Researcher: The target is a bacterial two-component system response regulator, possibly just one domain of it.

Target sequence: MNPKIMIVDDDQKLCDLYRAVFTAQGYKVCVAQNGEEALTKVTEEKPDLVLLDIMMPNIHGLHILDIMKATPEVSNTKIIMLTALSDEQTKEKAMAYGATDFIVKSETTMGEVLERVQKALTRG

Starting minibinder: QFSLIELSESEVELLGDEGREAVEEVKRELEAKGIEYEILFIALQENEGNREVYVKFVDLNDPDSVVLIVYDAKTGKVTRYEAN

This is the structural model for those sequences.
Amino acid sequence: MNPKIMIVDDDQKLCDLYRAVFTAQGYKVCVAQNGEEALTKVTEEKPDLVLLDIMMPNIHGLHILDIMKATPEVSNTKIIMLTALSDEQTKEKAMAYGATDFIVKSETTMGEVLERVQKALTRG
Amino acid sequence: QFSLIELSESEVELLGDEGREAVEEVKRELEAKGIEYEILFIALQENEGNREVYVKFVDLNDPDSVVLIVYDAKTGKVTRYEAN
Repeated sequence: MNPKIMIVDDDQKLCDLYRAVFTAQGYKVCVAQNGEEALTKVTEEKPDLVLLDIMMPNIHGLHILDIMKATPEVSNTKIIMLTALSDEQTKEKAMAYGATDFIVKSETTMGEVLERVQKALTRG
Repeated sequence: QFSLIELSESEVELLGDEGREAVEEVKRELEAKGIEYEILFIALQENEGNREVYVKFVDLNDPDSVVLIVYDAKTGKVTRYEAN
């Protein structure tokens, strides 16, 4: 069985890079480029894990996390925050809202993101 | 202050010797197969400089076929991914 990863980020170049990397590793991949699309797709696609950016136009990623965790159909979906924001207050809020992990893009290589995703999928 | 930027060919110097060699190896492989491809050089822009450089090869006749070279500028590590 190939786990499905959903990537939520408004940066198309980044989505394309993650899609190539995760597909090469045998994952199924779907992409959402904004919060509205993410909320629609998460219930349709039922991904095993969501990589969720915080800073997106219109709807903040912490709000998306909160909504998903409050939605019974997807409240158990693993969500890793993958974001440029590095402040501890934001990280604490994400973890309190039920994020599985919090990854700062600028501090983490592509290979390290892969490792964190693999770890999250096996803990569960 | 995180962004992905497209590099010009002259900026390929951001790859170390092993990164440049890996890029040339992929070129040789694709050309030997007669595959027409496009190369995109993408850098991760950070506050204090680039951390990773990505070289994406896309088969012009099969856009789902991608080879990605990832160069870690801090460690010099080169990783190759092949999708499709």

Modeller: All structures here are computed models, and the binding outcomes are predictions from them, not measurements.

Researcher: Evaluate Y54F: better binder, worse binder, or equivalent?

Modeller: A far worse binder, by prediction. Tyr54, on the binder's second strand, rests against target Leu17 and Met110, but the variant cannot be placed reliably. Only a hydroxyl is removed, and those contacts don't explain why that matters here.

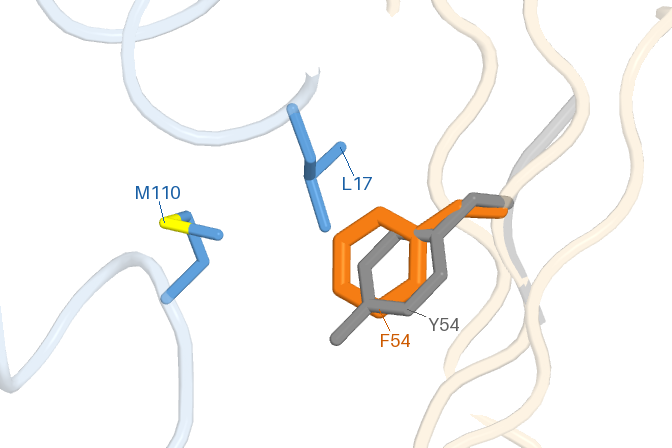
Y54F beside target Leu17 and Met110, with the old side chain gray, the new one orange and target residues blue. Here and below, any dashes link polar atoms that lie close in one sampled model; only those that persist from model to model count as bonds in the text.

Researcher: Would A83S with N84Y outcompete the template, our best design so far?

Modeller: No, it is predicted to lose badly. Binder Ala83, on strand four, meets target Ala20 and Thr23, while neighboring Asn84 only grazes that threonine. The variant has no dependable docking, and either edit could be responsible.

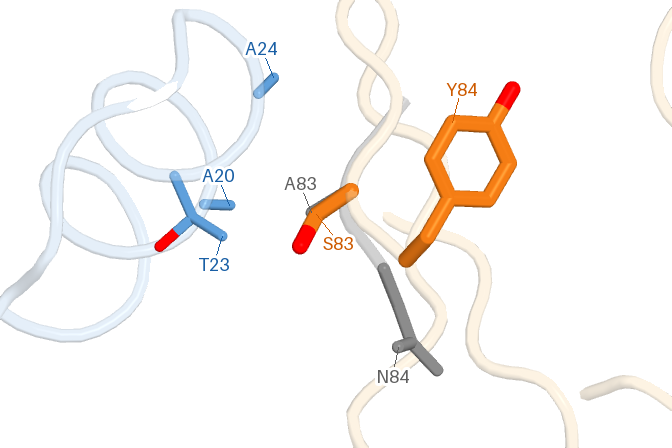
A83S and N84Y near target Ala20, Thr23 and Ala24.

Researcher: Will E52S with E82D let the binder engage the target more strongly?

Modeller: No, far less strongly in the prediction, with no settled pose. Binder Glu52, on strand two, touches target Thr109 and hydrogen-bonds to the Met110 backbone. Serine may be too short for that, though binder Glu82, which brushes target Ala24, changes too.

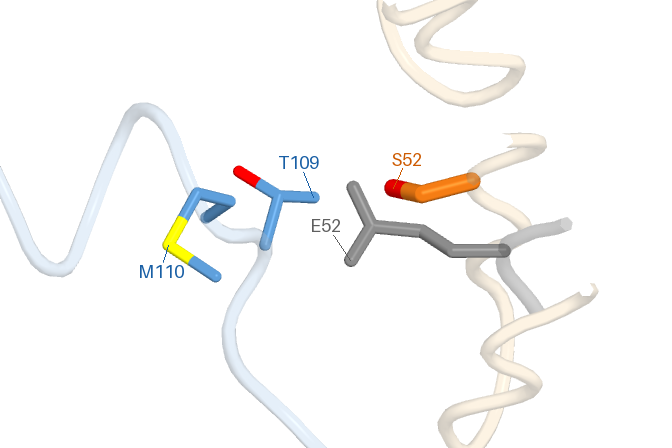
E52S beside target Thr109 and Met110.

Researcher: Should F2Y with Y54L bind worse than the template?

Modeller: Yes, it is expected to bind far worse. Binder Phe2, in a loop, lies against target Ala84, Lys105 and Ser106. It gains a hydroxyl while binder position 54 loses its ring. Either could disturb packing, but the new arrangement is uncertain.

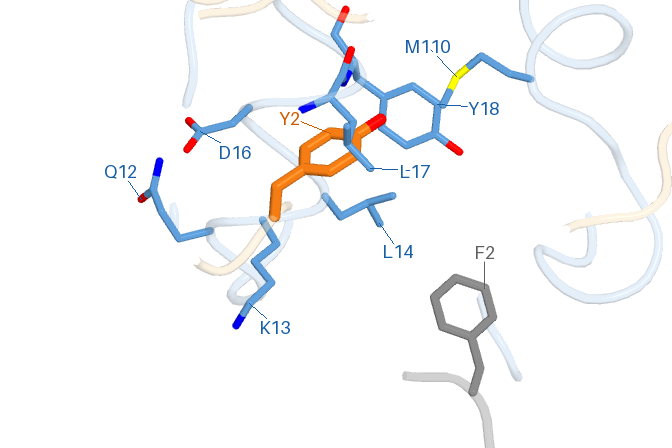
F2Y overlaid on the earlier pose, with target residues including Leu14, Leu17 and Met110.

Researcher: Is A83Y alone better, worse, or equivalent?

Modeller: Far worse, as modelled, with no convincing placement. The binder's alanine sits against the target helix at Ala20 and Thr23, where there is probably too little room for tyrosine.

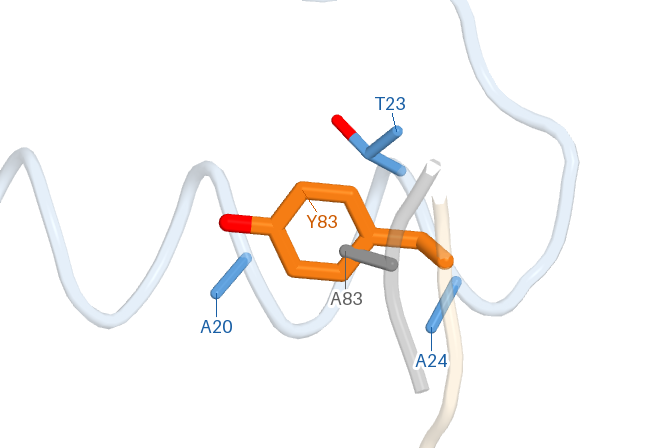
A83Y facing target Ala20, Thr23 and Ala24.

Researcher: Would L4M outcompete the template?

Modeller: No, it is predicted to lose. Binder Leu4 reaches from a loop to target Lys13, Leu14 and Leu17. Methionine is also hydrophobic but yields no trustworthy pose, perhaps because a flexible, unbranched chain fits this patch less well.

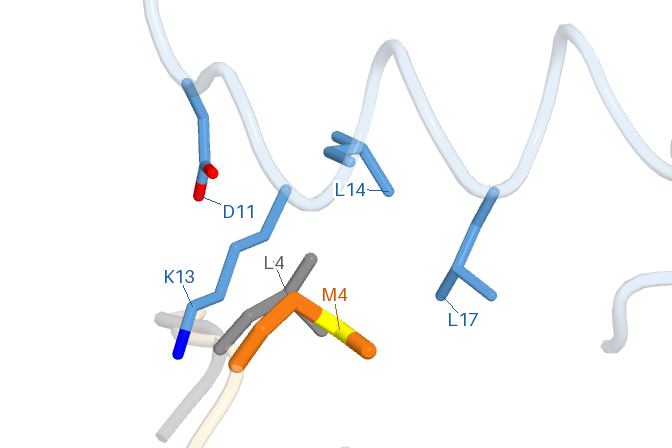
L4M near target Lys13, Leu14 and Leu17.

Researcher: Will N47S with G49W strengthen the binder's hold?

Modeller: Yes, predicted binding is stronger, and this becomes the template. Neither position had a stable contact. Now binder Ser47, on strand one, hydrogen-bonds to the backbone of target Ser106, and Trp49, in the adjoining binder loop, lays its broad ring against target Ser106 and Glu107. Their contributions can't be separated.

Elsewhere, binder Glu6 gains a salt bridge to target Lys13, binder Phe41 meets target Leu17, and binder Asn50 hydrogen-bonds to the target's Ser106 backbone. Binder Tyr81 and Ala83 release target Leu114 and Ala20, respectively.

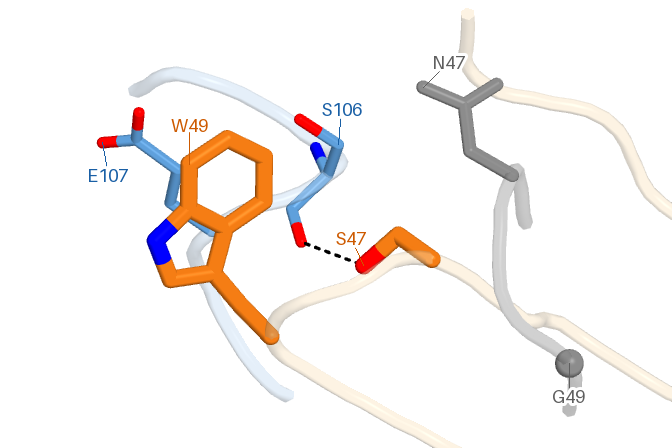
N47S and G49W beside target Ser106 and Glu107, with the old binder overlaid on the new pose.

Researcher: In deciding what to keep, should we expect N50D with V78A to bind worse?

Modeller: Yes, far worse by prediction, with the docking unresolved. Aspartate cannot donate a side-chain hydrogen bond, which may break binder Asn50's link to target Ser106. Binder Val78, on strand four, has no lasting target contact, but trimming it could affect the fold.

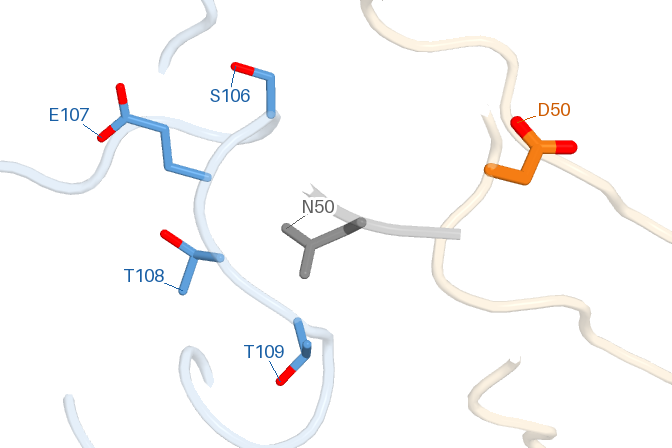
N50D overlaid on the earlier pose, near target Ser106 through Thr109.

Researcher: Evaluate Y81L: better, worse, or equivalent?

Modeller: Far worse in the model, with no clear pose. Binder Tyr81, on strand four, covers target Val21 and Ala24. Leucine may not span that hydrophobic surface as the ring does.

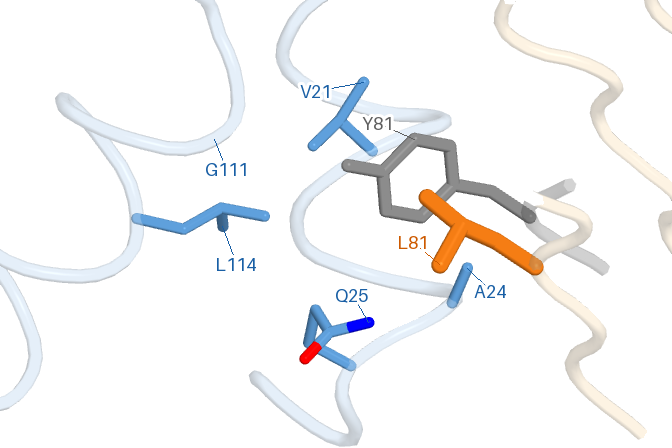
Y81L near target Val21, Ala24 and Leu114.

Researcher: Would E52R with A83E outcompete the template?

Modeller: No, it is expected to lose heavily, and its placement is unreliable. One edit reverses the charge facing the target's Met110 backbone, and the other pushes a carboxylate toward target Thr23 and Ala24. Either could be costly.

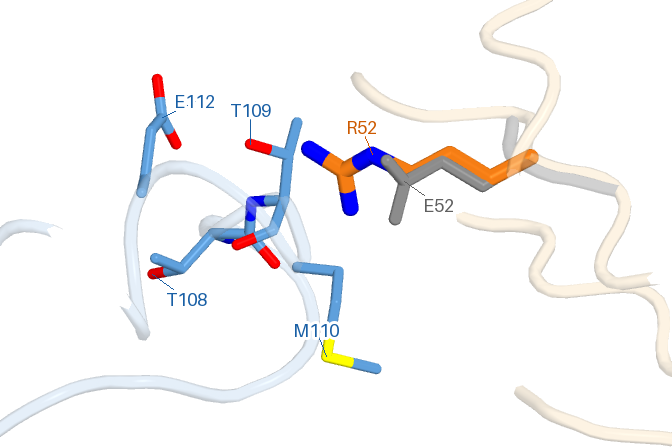
E52R overlaid on the earlier pose, near target Thr109 and Met110.

Researcher: Will L4I let the binder engage more strongly?

Modeller: No, about as strongly by prediction, so the template keeps Leu4. Here leucine touches target Lys13 and Leu17, while isoleucine retains only Lys13. Another branched hydrophobic residue seems tolerable.

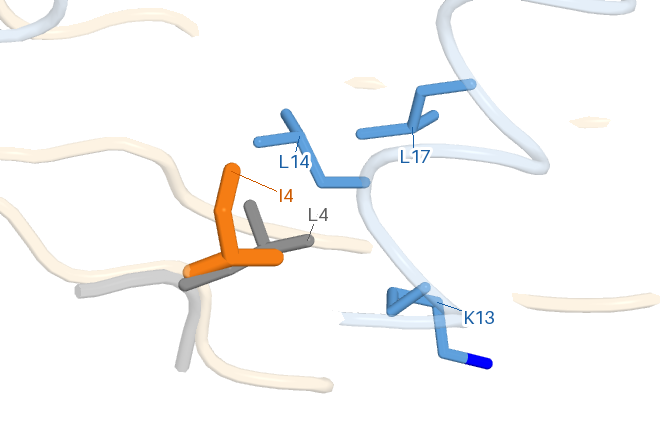
L4I beside target Lys13, Leu14 and Leu17.

Researcher: Should Q45N with L68A bind worse than the template?

Modeller: Yes, far worse as computed, without a credible pose. Binder Gln45, on strand one, hydrogen-bonds to the target's Lys105 backbone, and binder Leu68, on strand three, presses on target Leu17 and Ala20. Both get shorter, so either may fall out of reach.

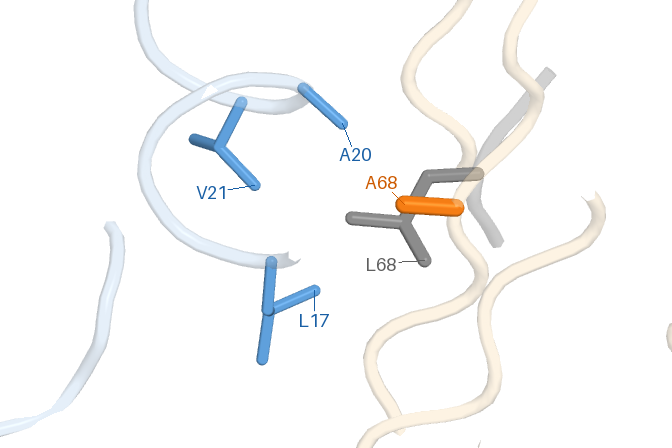
L68A opposite target Leu17, Ala20 and Val21.

Researcher: Evaluate E52Q with A83Q: better, worse, or equivalent?

Modeller: Far worse by prediction, with no reliable pose. Glutamine keeps binder Glu52's length but drops its charge, which may weaken the bond to the target's Met110 backbone. At binder position 83 it adds bulk against target Thr23 and Ala24. Either could explain the loss.

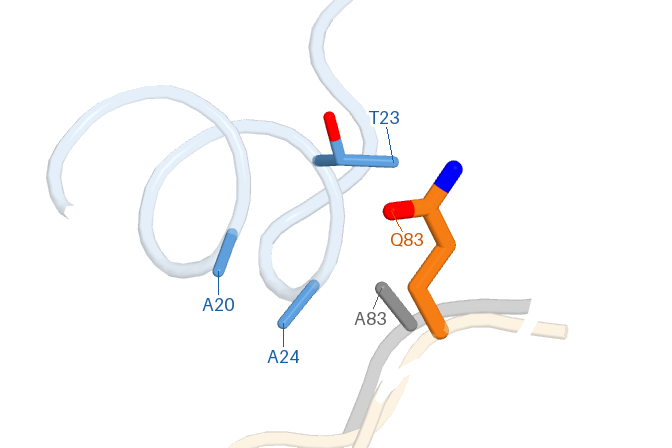
A83Q facing target Ala20, Thr23 and Ala24.

Researcher: Would N50K with Y54F outcompete the template?

Modeller: Yes, it is predicted to bind better, and both edits enter the template. Binder position 50 trades its hydrogen bond to target Ser106 for bonds to the Lys105 and Thr108 backbone, and lies along Ser106 and Thr108. Lysine's long reach and charged amine probably suit these backbone carbonyls. Binder Phe54 still meets target Leu17 and Met110, while binder Trp49 slips off target Ser106.

Since Y54F alone fares badly in the starting design, its effect apparently depends on context, perhaps on binder Lys50, Ser47 or Trp49.

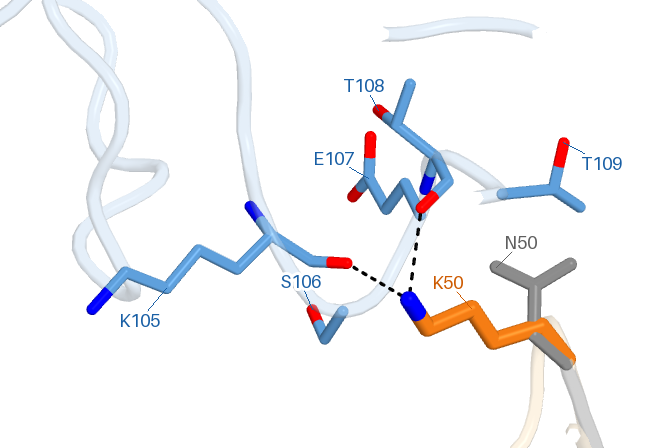
N50K beside target Lys105 through Thr109.

Researcher: Will K56L let the binder engage more strongly?

Modeller: Yes, far more strongly by prediction, and this variant becomes the template. Binder Lys56, on strand two, forms a salt bridge with target Asp16 in the starting design but by now only brushes it. Leucine itself merely skims target Asp16 and Ala20, yet binder Phe41 gains contact with the former and binder Val66 with the latter. Removing a poorly paired charge may let these neighbors settle closer.

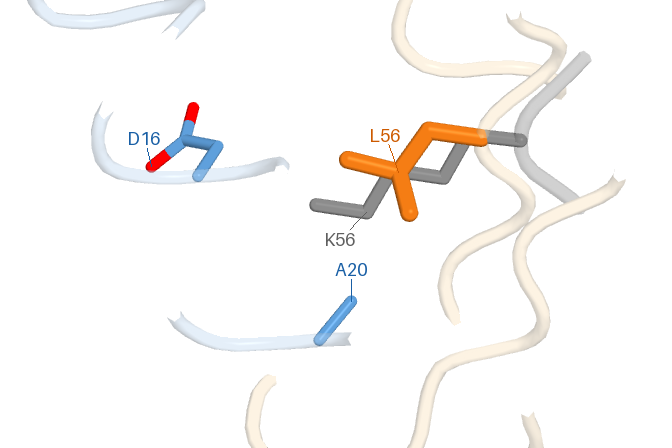
K56L near target Asp16 and Ala20.

Researcher: Should L4R with K50M bind worse than the template?

Modeller: Yes, far worse, as modelled. Binder Arg4 abandons the target's Lys13, Leu14 and Leu17 patch, possibly repelled by the lysine. Binder Met50 touches target Ser106, Glu107 and Thr109 but loses the backbone hydrogen bonds. Binder Phe2 also leaves target Lys105 and Ser106, and binder Glu6 stops packing against target Lys13. Neither edit can be blamed alone.

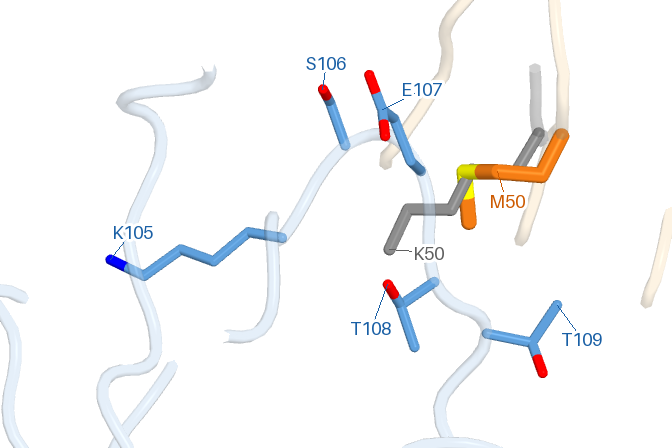
K50M beside target Lys105 through Thr109.

Researcher: Which design is best overall?

Modeller: The one carrying N47S, G49W, N50K, Y54F and K56L, predicted to bind far better than the start: QFSLIELSESEVELLGDEGREAVEEVKRELEAKGIEYEILFIALQESEWKREVFVLFVDLNDPDSVVLIVYDAKTGKVTRYEAN

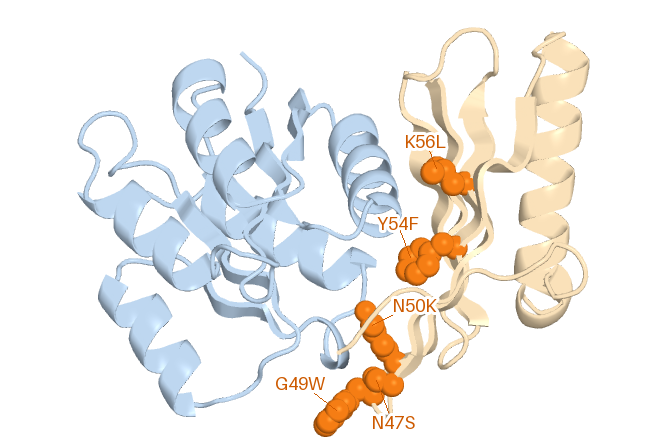
The final complex, with the target pale blue, the binder pale orange and the changed side chains as orange spheres.

Researcher: What does this target want from a binder?

Modeller: The predictions favor hydrophobic cover over the target helix from Lys13 to Ala24: a branched residue at binder position 4, rings at 41, 54 and 81, aliphatic chains at 56, 66 and 68, and a small alanine at 83. Binder Glu6 complements target Lys13.

Along target Lys105 to Met110, they favor backbone hydrogen bonds from binder Ser47, Lys50 and Glu52, flanked by the rings of Phe2 and Trp49. They argue against bulk at binder position 83, leucine at 81 and methionine at 4. Replacing binder Glu52 or Lys50, shortening Leu68 or putting arginine at 4 also looks risky, though that evidence comes only from paired edits.